The target was an APOBEC-3C-like DNA dC-to-dU editing enzyme from Acipenseroidei, the sturgeons and paddlefishes, and the sequence used may represent a single domain. Its binding site consisted almost entirely of loops, and the binder was a nanobody of 117 residues. All structures and binding effects described here came from computation, not from experiment.

Target sequence: MIASSDADSKTNSSHKRSSFIKMNRIPDDVFNFQFENLQLAYGRNDTWLCQIRSVNGGEAALQVFKNEGSEHAEEICLRENEAAIKEADRSEITWYLSWSSCERCAPQIITFVEKHANVKLNIFVSRLFRHDSEPHRKGLRALSQHERIGLKVMTLADFQDCFDRFVGEGTGFQNWEDLAGNSARYAAILEGITGAGPRLAF

Starting nanobody: QVQLQESGGGLVQPGGSLRLSCAASGSSFSIYNMGWYRQAPGKQRELVAAISRTGLTYYADSVKGRFTISRDNAKNTVYLQMNSLKPEDTAVYYCTAQEVDDTDQYWGQGTQVTVSS

Numbering runs sequentially along each chain and follows no antibody scheme. The site took in the target's loop from E36 to T47, the helical F33, and N67, H72, W99, F129, R130 and E177.

At the start, the nanobody's N33, L47, A50 and Q98 packed around target Y42, while G35 and T96 hydrogen-bonded to it. In CDR2, S52, L56 and Y58 covered target L38, Q39, L40 and R44. From CDR3, Q98 also hydrogen-bonded to target N45, and D101 paired with target R130.

## Variant 1: position 101

Substituting D to H at position 101, in CDR3, was predicted to impair binding. The aspartate had both packed against target R130 and formed a salt bridge with it, whereas histidine kept only the packing. The backbone hydrogen bond from binder G35 to target Y42 also disappeared. A mostly neutral histidine is a poor substitute for a carboxylate beside arginine, which may explain the drop. The starting sequence remained the working design.

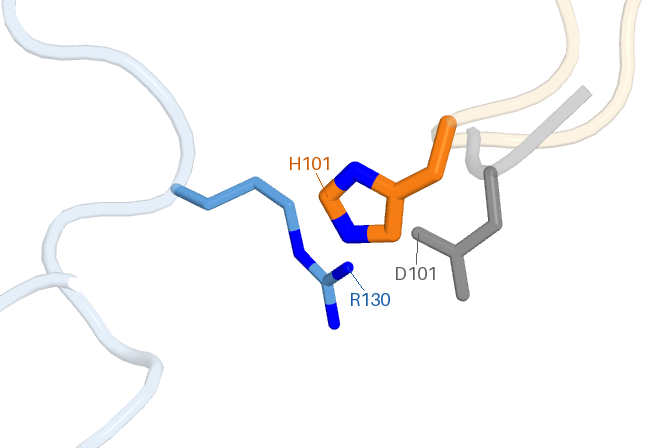
D101H beside target R130, with the old binder laid onto the new pose, the old side chain in gray, the new in orange and the target in blue. The close-ups each come from a single predicted structure, whose polar contacts are dashed; some don't hold up in repeat predictions, and the text doesn't count them.

## Variant 2: positions 34 and 100

With M to F at position 34 in CDR1 and V to D at position 100 in CDR3, predicted affinity rose. Position 34 only grazed target Y42 before and after, and neither residue at 100 held a steady contact.

The differences lay elsewhere. Binder N33 now packed on target L40, the A97 backbone hydrogen-bonded to target Y42, and Q98 bonded to the backbone of target G43. Binder L47, L56 and Y58 lost their packing on target F33, L40 and L38, respectively. The benefit was presumably indirect and could not be assigned to either substitution alone. Both were carried into the working design.

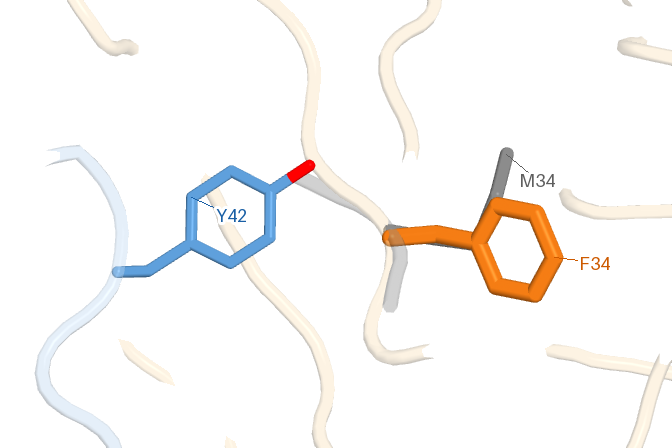
M34F shown with target Y42.

## Variant 3: position 101

Changing D to N at position 101 left predicted affinity essentially unchanged. In the working design, D101 no longer made its salt bridge. It instead shared a backbone-to-backbone hydrogen bond with target R130, and both packed on and hydrogen-bonded to target H131. Asparagine, nearly identical in shape, preserved all of this, suggesting that the charge was dispensable in this pose. D101 was retained.

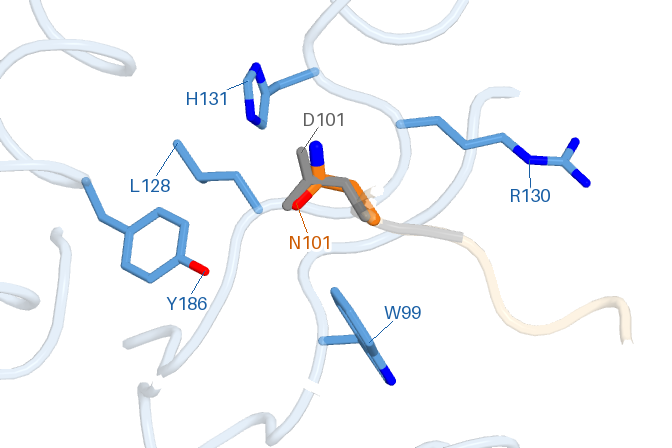
D101N among target W99, L128, R130, H131 and Y186.

## Variant 4: position 51

The calculation strongly disfavored I to W at position 51, in CDR2. Isoleucine had made only marginal contact with target L40, and with tryptophan no reliable complex emerged. That contact explains little. Position 51 usually faces a nanobody's core, so an indole might have distorted CDR2 from within. The substitution was dropped.

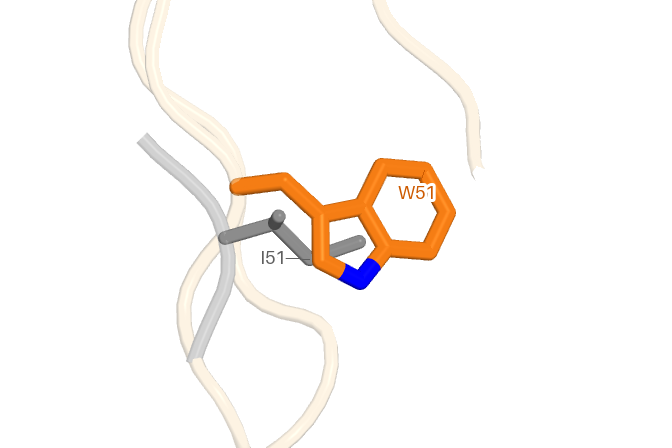
I51W, with no target residue near enough to be drawn.

## Variant 5: positions 35 and 104

Combining G to A at position 35 in CDR1 with D to G at position 104 in CDR3 made the nanobody far less likely to bind, by the model. The G35 backbone had hydrogen-bonded to target Y42, and D104 had formed a salt bridge with target R130. The variant could not be placed with confidence. An added methyl might have crowded the tyrosine, while glycine removed a charge and probably loosened CDR3. Either could have been responsible, and neither was kept.

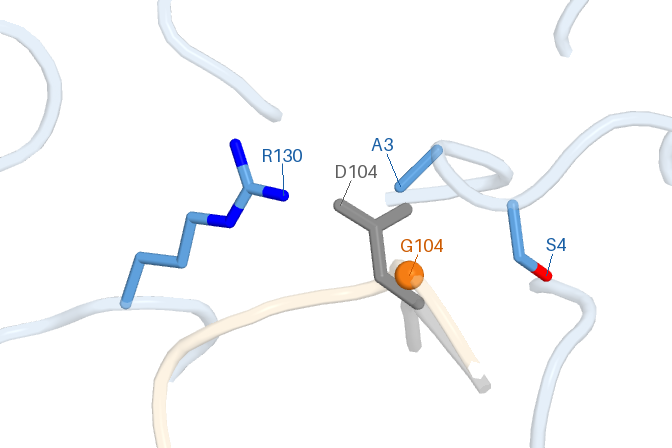
D104G with target A3, S4 and R130, the variant laid onto the earlier design's pose.

## Variant 6: position 105

A variant with Q to Y at position 105, in CDR3, was predicted to bind much more weakly. Glutamine had packed on target N45 and hydrogen-bonded to it. Tyrosine spread across target Y42, G43 and N45 and bonded to the G43 backbone.

Meanwhile, binder Q98 lost its hydrogen bonds to target G43 and N45, and D101 stopped packing on target H131. The ring seems to have won its contacts by displacing a well-placed polar network. Q105 stayed.

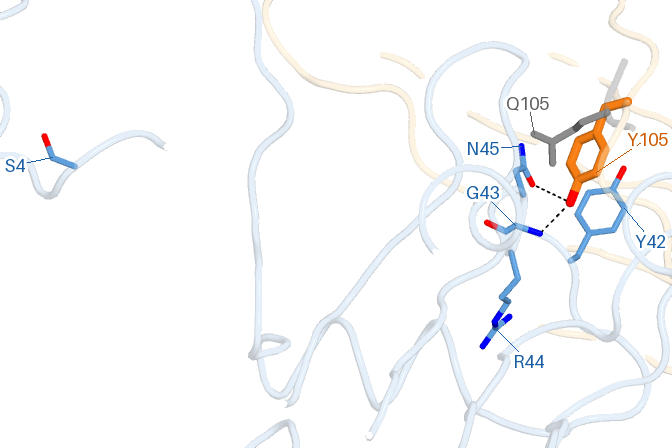
Q105Y with target S4, Y42, G43, R44 and N45.

## Variant 7: positions 52 and 103

Predicted affinity fell sharply with S to N at position 52 in CDR2 and T to N at position 103 in CDR3. Asparagine at 52 packed on target L40, as serine had. T103 had rested against target N45, W99 and F129, but its replacement merely brushed N45.

The pose shifted, bringing binder L56, Y58 and D101 against target L40, L38 and R130, respectively. Binder N33 left target L40, and the hydrogen bonds from Q98 to target G43 and from D101 to the R130 backbone broke. Uncovering the aromatic pair was a plausible cost, although the substitutions were not tested separately. The working design stood.

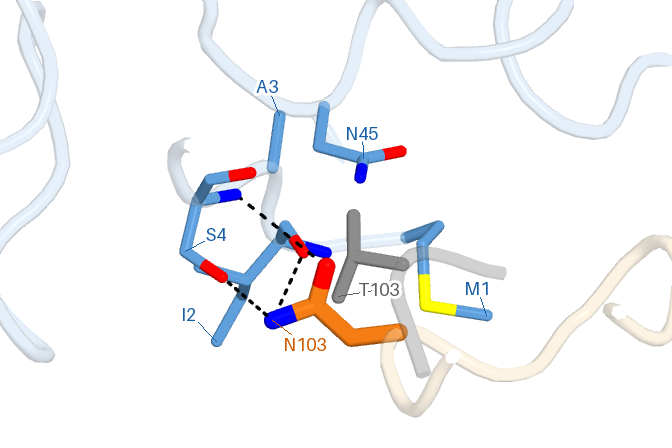
T103N with target M1, I2, A3, S4 and N45, the old binder laid onto the new pose.

## Variant 8: position 102

Replacing D to R at position 102, in CDR3, was predicted to improve binding. Aspartate had packed against target R130 in a salt bridge. Arginine instead packed on target N45, W99 and F129, hydrogen-bonded to T47, and bonded through its backbone to N45. Its long chain and flat guanidinium suit a patch that mixes aromatic rings with polar groups.

The pose shifted, and binder D100 took up a salt bridge with target R130, so the charge reversal did not leave that residue unpaired. Binder L47 and Y58 regained target F33 and L38. The N33, Q98 and D101 contacts lost in the previous variant were lost here too, which suggests they were expendable. R102 joined the working design.

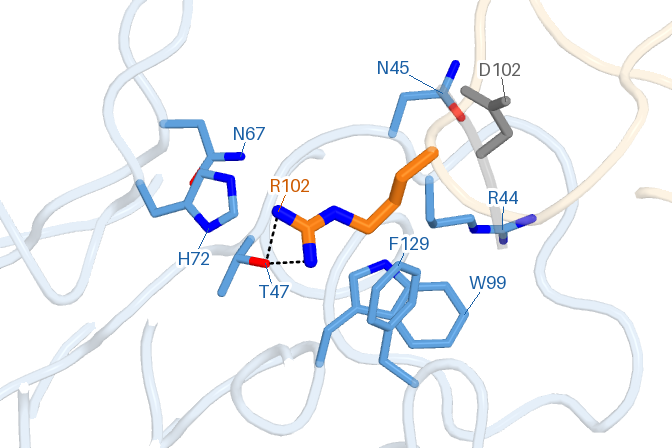
D102R among target R44, N45, T47, N67, H72, W99 and F129, the old binder laid onto the new pose.

## Variant 9: positions 52 and 58

Together in CDR2, S to I at position 52 and Y to M at position 58 were heavily disfavored by the calculation. Serine had packed on target L40 and tyrosine on target L38, but the variant had no dependable binding mode. Hydrophobic replacements might seem suited to leucines, yet branched isoleucine needs more room than serine, and methionine lacks tyrosine's rigid face. Their separate effects remained unknown, and both were discarded.

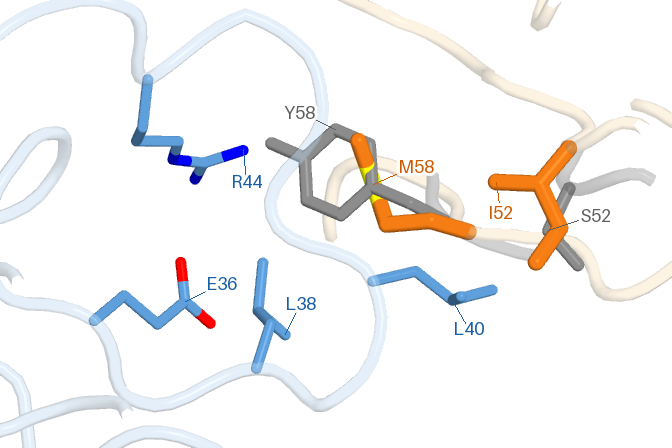
S52I and Y58M with target E36, L38, L40 and R44.

## Variant 10: positions 34 and 100

The nanobody carrying F to R at position 34 and D to T at position 100 was predicted to bind more weakly. Position 34 still only skimmed target Y42. Threonine at 100 gave up the salt bridge and scarcely reached target R130. New packing of binder Y37 on target Y42 and of L56 on target Q39 did not compensate. The lost ion pair was a likely contributor, though a charge at the normally buried position 34 might also have hurt. F34 and D100 were kept.

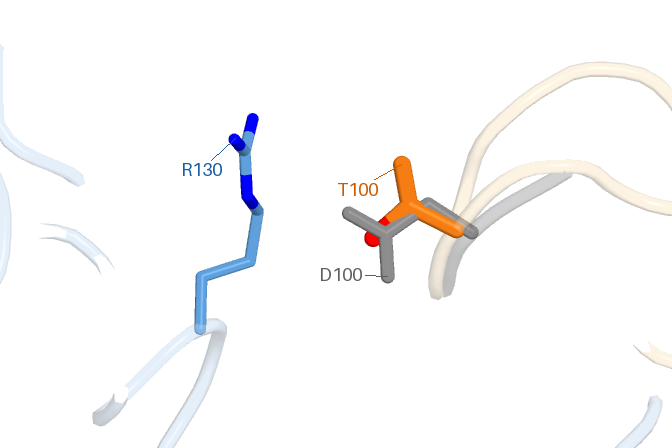
D100T beside target R130.

## Variant 11: position 50

A to I at position 50, in CDR2, was predicted to impair binding severely. Alanine had packed directly against target Y42, and the model found no convincing pose with isoleucine. The methyl group probably filled what little space lay beside the ring. A50 remained.

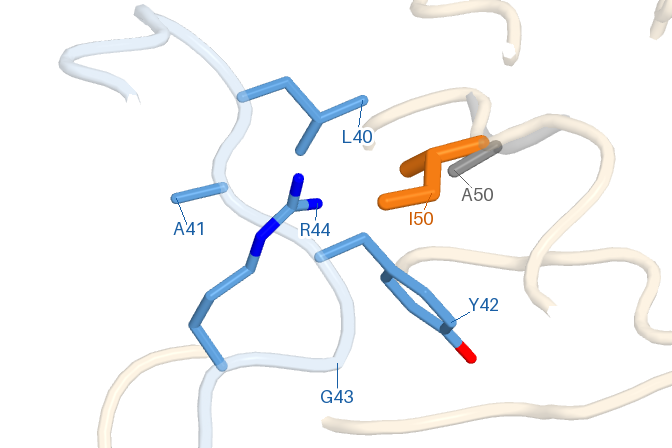
A50I with target L40, A41, Y42, G43 and R44, the variant laid onto the earlier design's pose.

## Variant 12: position 51

When I to W at position 51 was tried on the design containing R102, predicted affinity again fell steeply. Isoleucine had been at the very edge of target L40, and tryptophan once more left the pose unresolved. The repeat was consistent with a problem inside the nanobody, and I51 was retained.

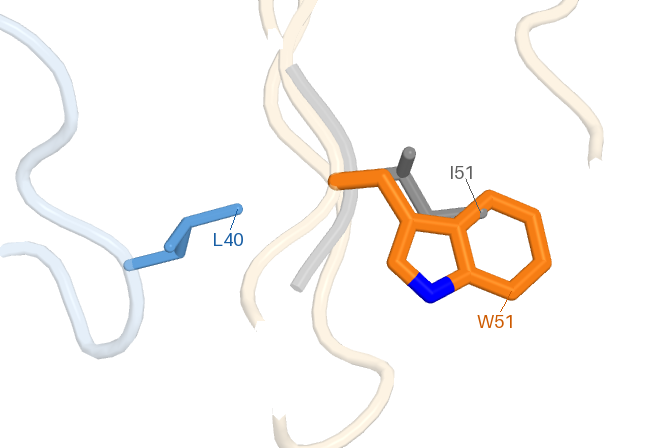
I51W near target L40, the variant laid onto the earlier design's pose.

## Variant 13: position 98

With Q to R at position 98, in CDR3, the model judged binding much less likely. Glutamine had packed on target Y42 while hydrogen-bonding to target N45, and arginine yielded no trustworthy complex. Longer, charged and unable to accept a hydrogen bond through its side chain, it probably could not fill both roles. The working design was unchanged.

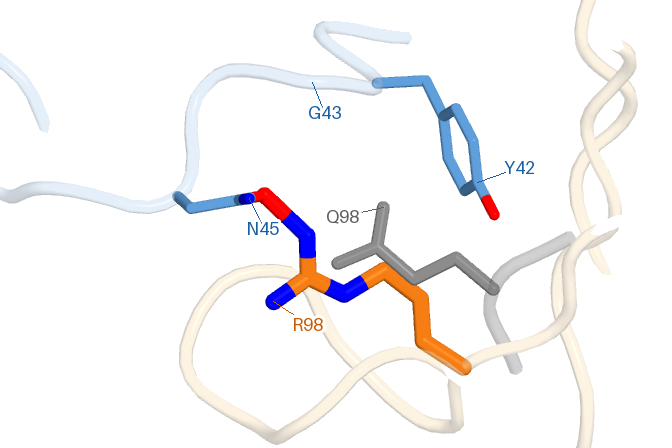
Q98R with target Y42, G43 and N45.

## Variant 14: position 98

Q to W at position 98 also brought a large fall in predicted affinity. Glutamine's contacts with target Y42 and N45 gave way to an uncertain pose. Tryptophan might in principle stack on tyrosine, but like arginine it is larger and lacks the amide, so the position seemed to need glutamine's size and bonding pattern. Q98 stayed.

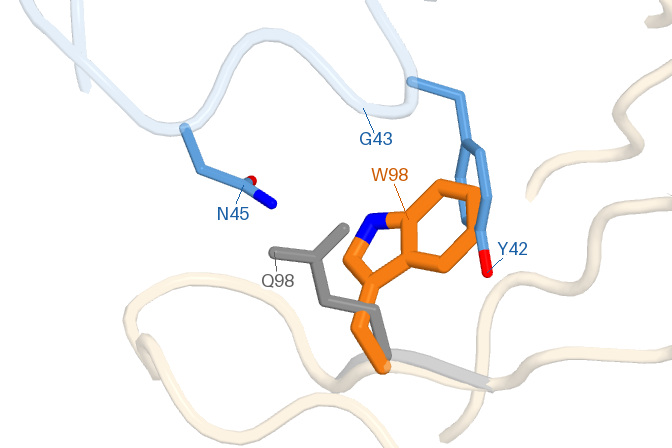
Q98W with target Y42, G43 and N45, the variant laid onto the earlier design's pose.

## Variant 15: position 35

G to H at position 35, in CDR1, was predicted to weaken binding greatly. Glycine had hydrogen-bonded to target Y42 through its backbone, and the histidine variant settled into no credible pose. Histidine has the same backbone groups, so its ring most likely obstructed the tyrosine's approach. This fitted the earlier alanine result while isolating the position. G35 was kept.

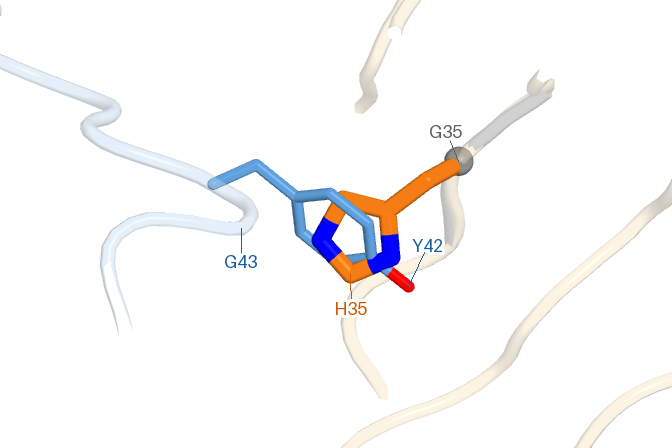
G35H with target Y42 and G43, the variant laid onto the earlier design's pose.

## The final design

The best design overall was variant 8, carrying M to F at position 34, V to D at position 100 and D to R at position 102.

Final nanobody: QVQLQESGGGLVQPGGSLRLSCAASGSSFSIYNFGWYRQAPGKQRELVAAISRTGLTYYADSVKGRFTISRDNAKNTVYLQMNSLKPEDTAVYYCTAQEDDRTDQYWGQGTQVTVSS

It was predicted to bind far more tightly than the starting nanobody, with a confidently modelled interface. The original contacts around target Y42 persisted, joined by the A97 backbone. Binder D101 now packed alongside R102 on target W99 and F129, and framework K64 formed a salt bridge with target E177.

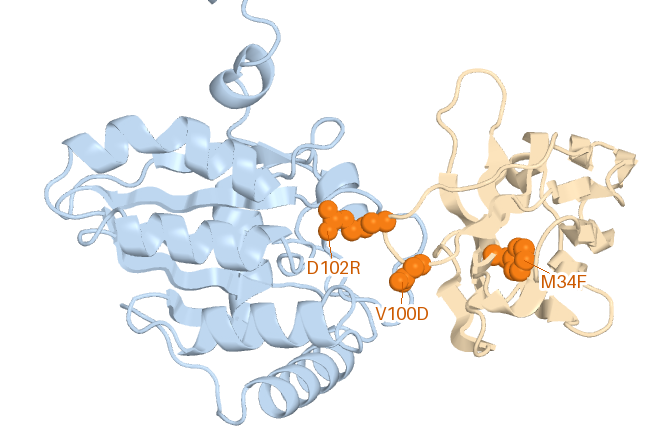
The final complex, with the target in pale blue, the binder in pale orange and side chains that differ from the start as orange spheres.

## What this target wants

The predictions favored a close-fitting pocket for target Y42, with glycine at binder position 35, alanine at 50, and glutamine at 98 linking the ring to target N45. Binder N33, L47, T96 and A97 completed that pocket. In CDR3, they favored arginine at 102 against target N45, T47, W99 and F129, with an acidic partner for target R130, finally supplied by D100. Binder S52 and Y58 covered target L40 and L38, although they were changed only in paired substitutions.

The calculations argued against larger side chains at binder positions 35, 50 and 98, tryptophan at 51, and tyrosine at 105, where extra contact came at the expense of existing hydrogen bonds.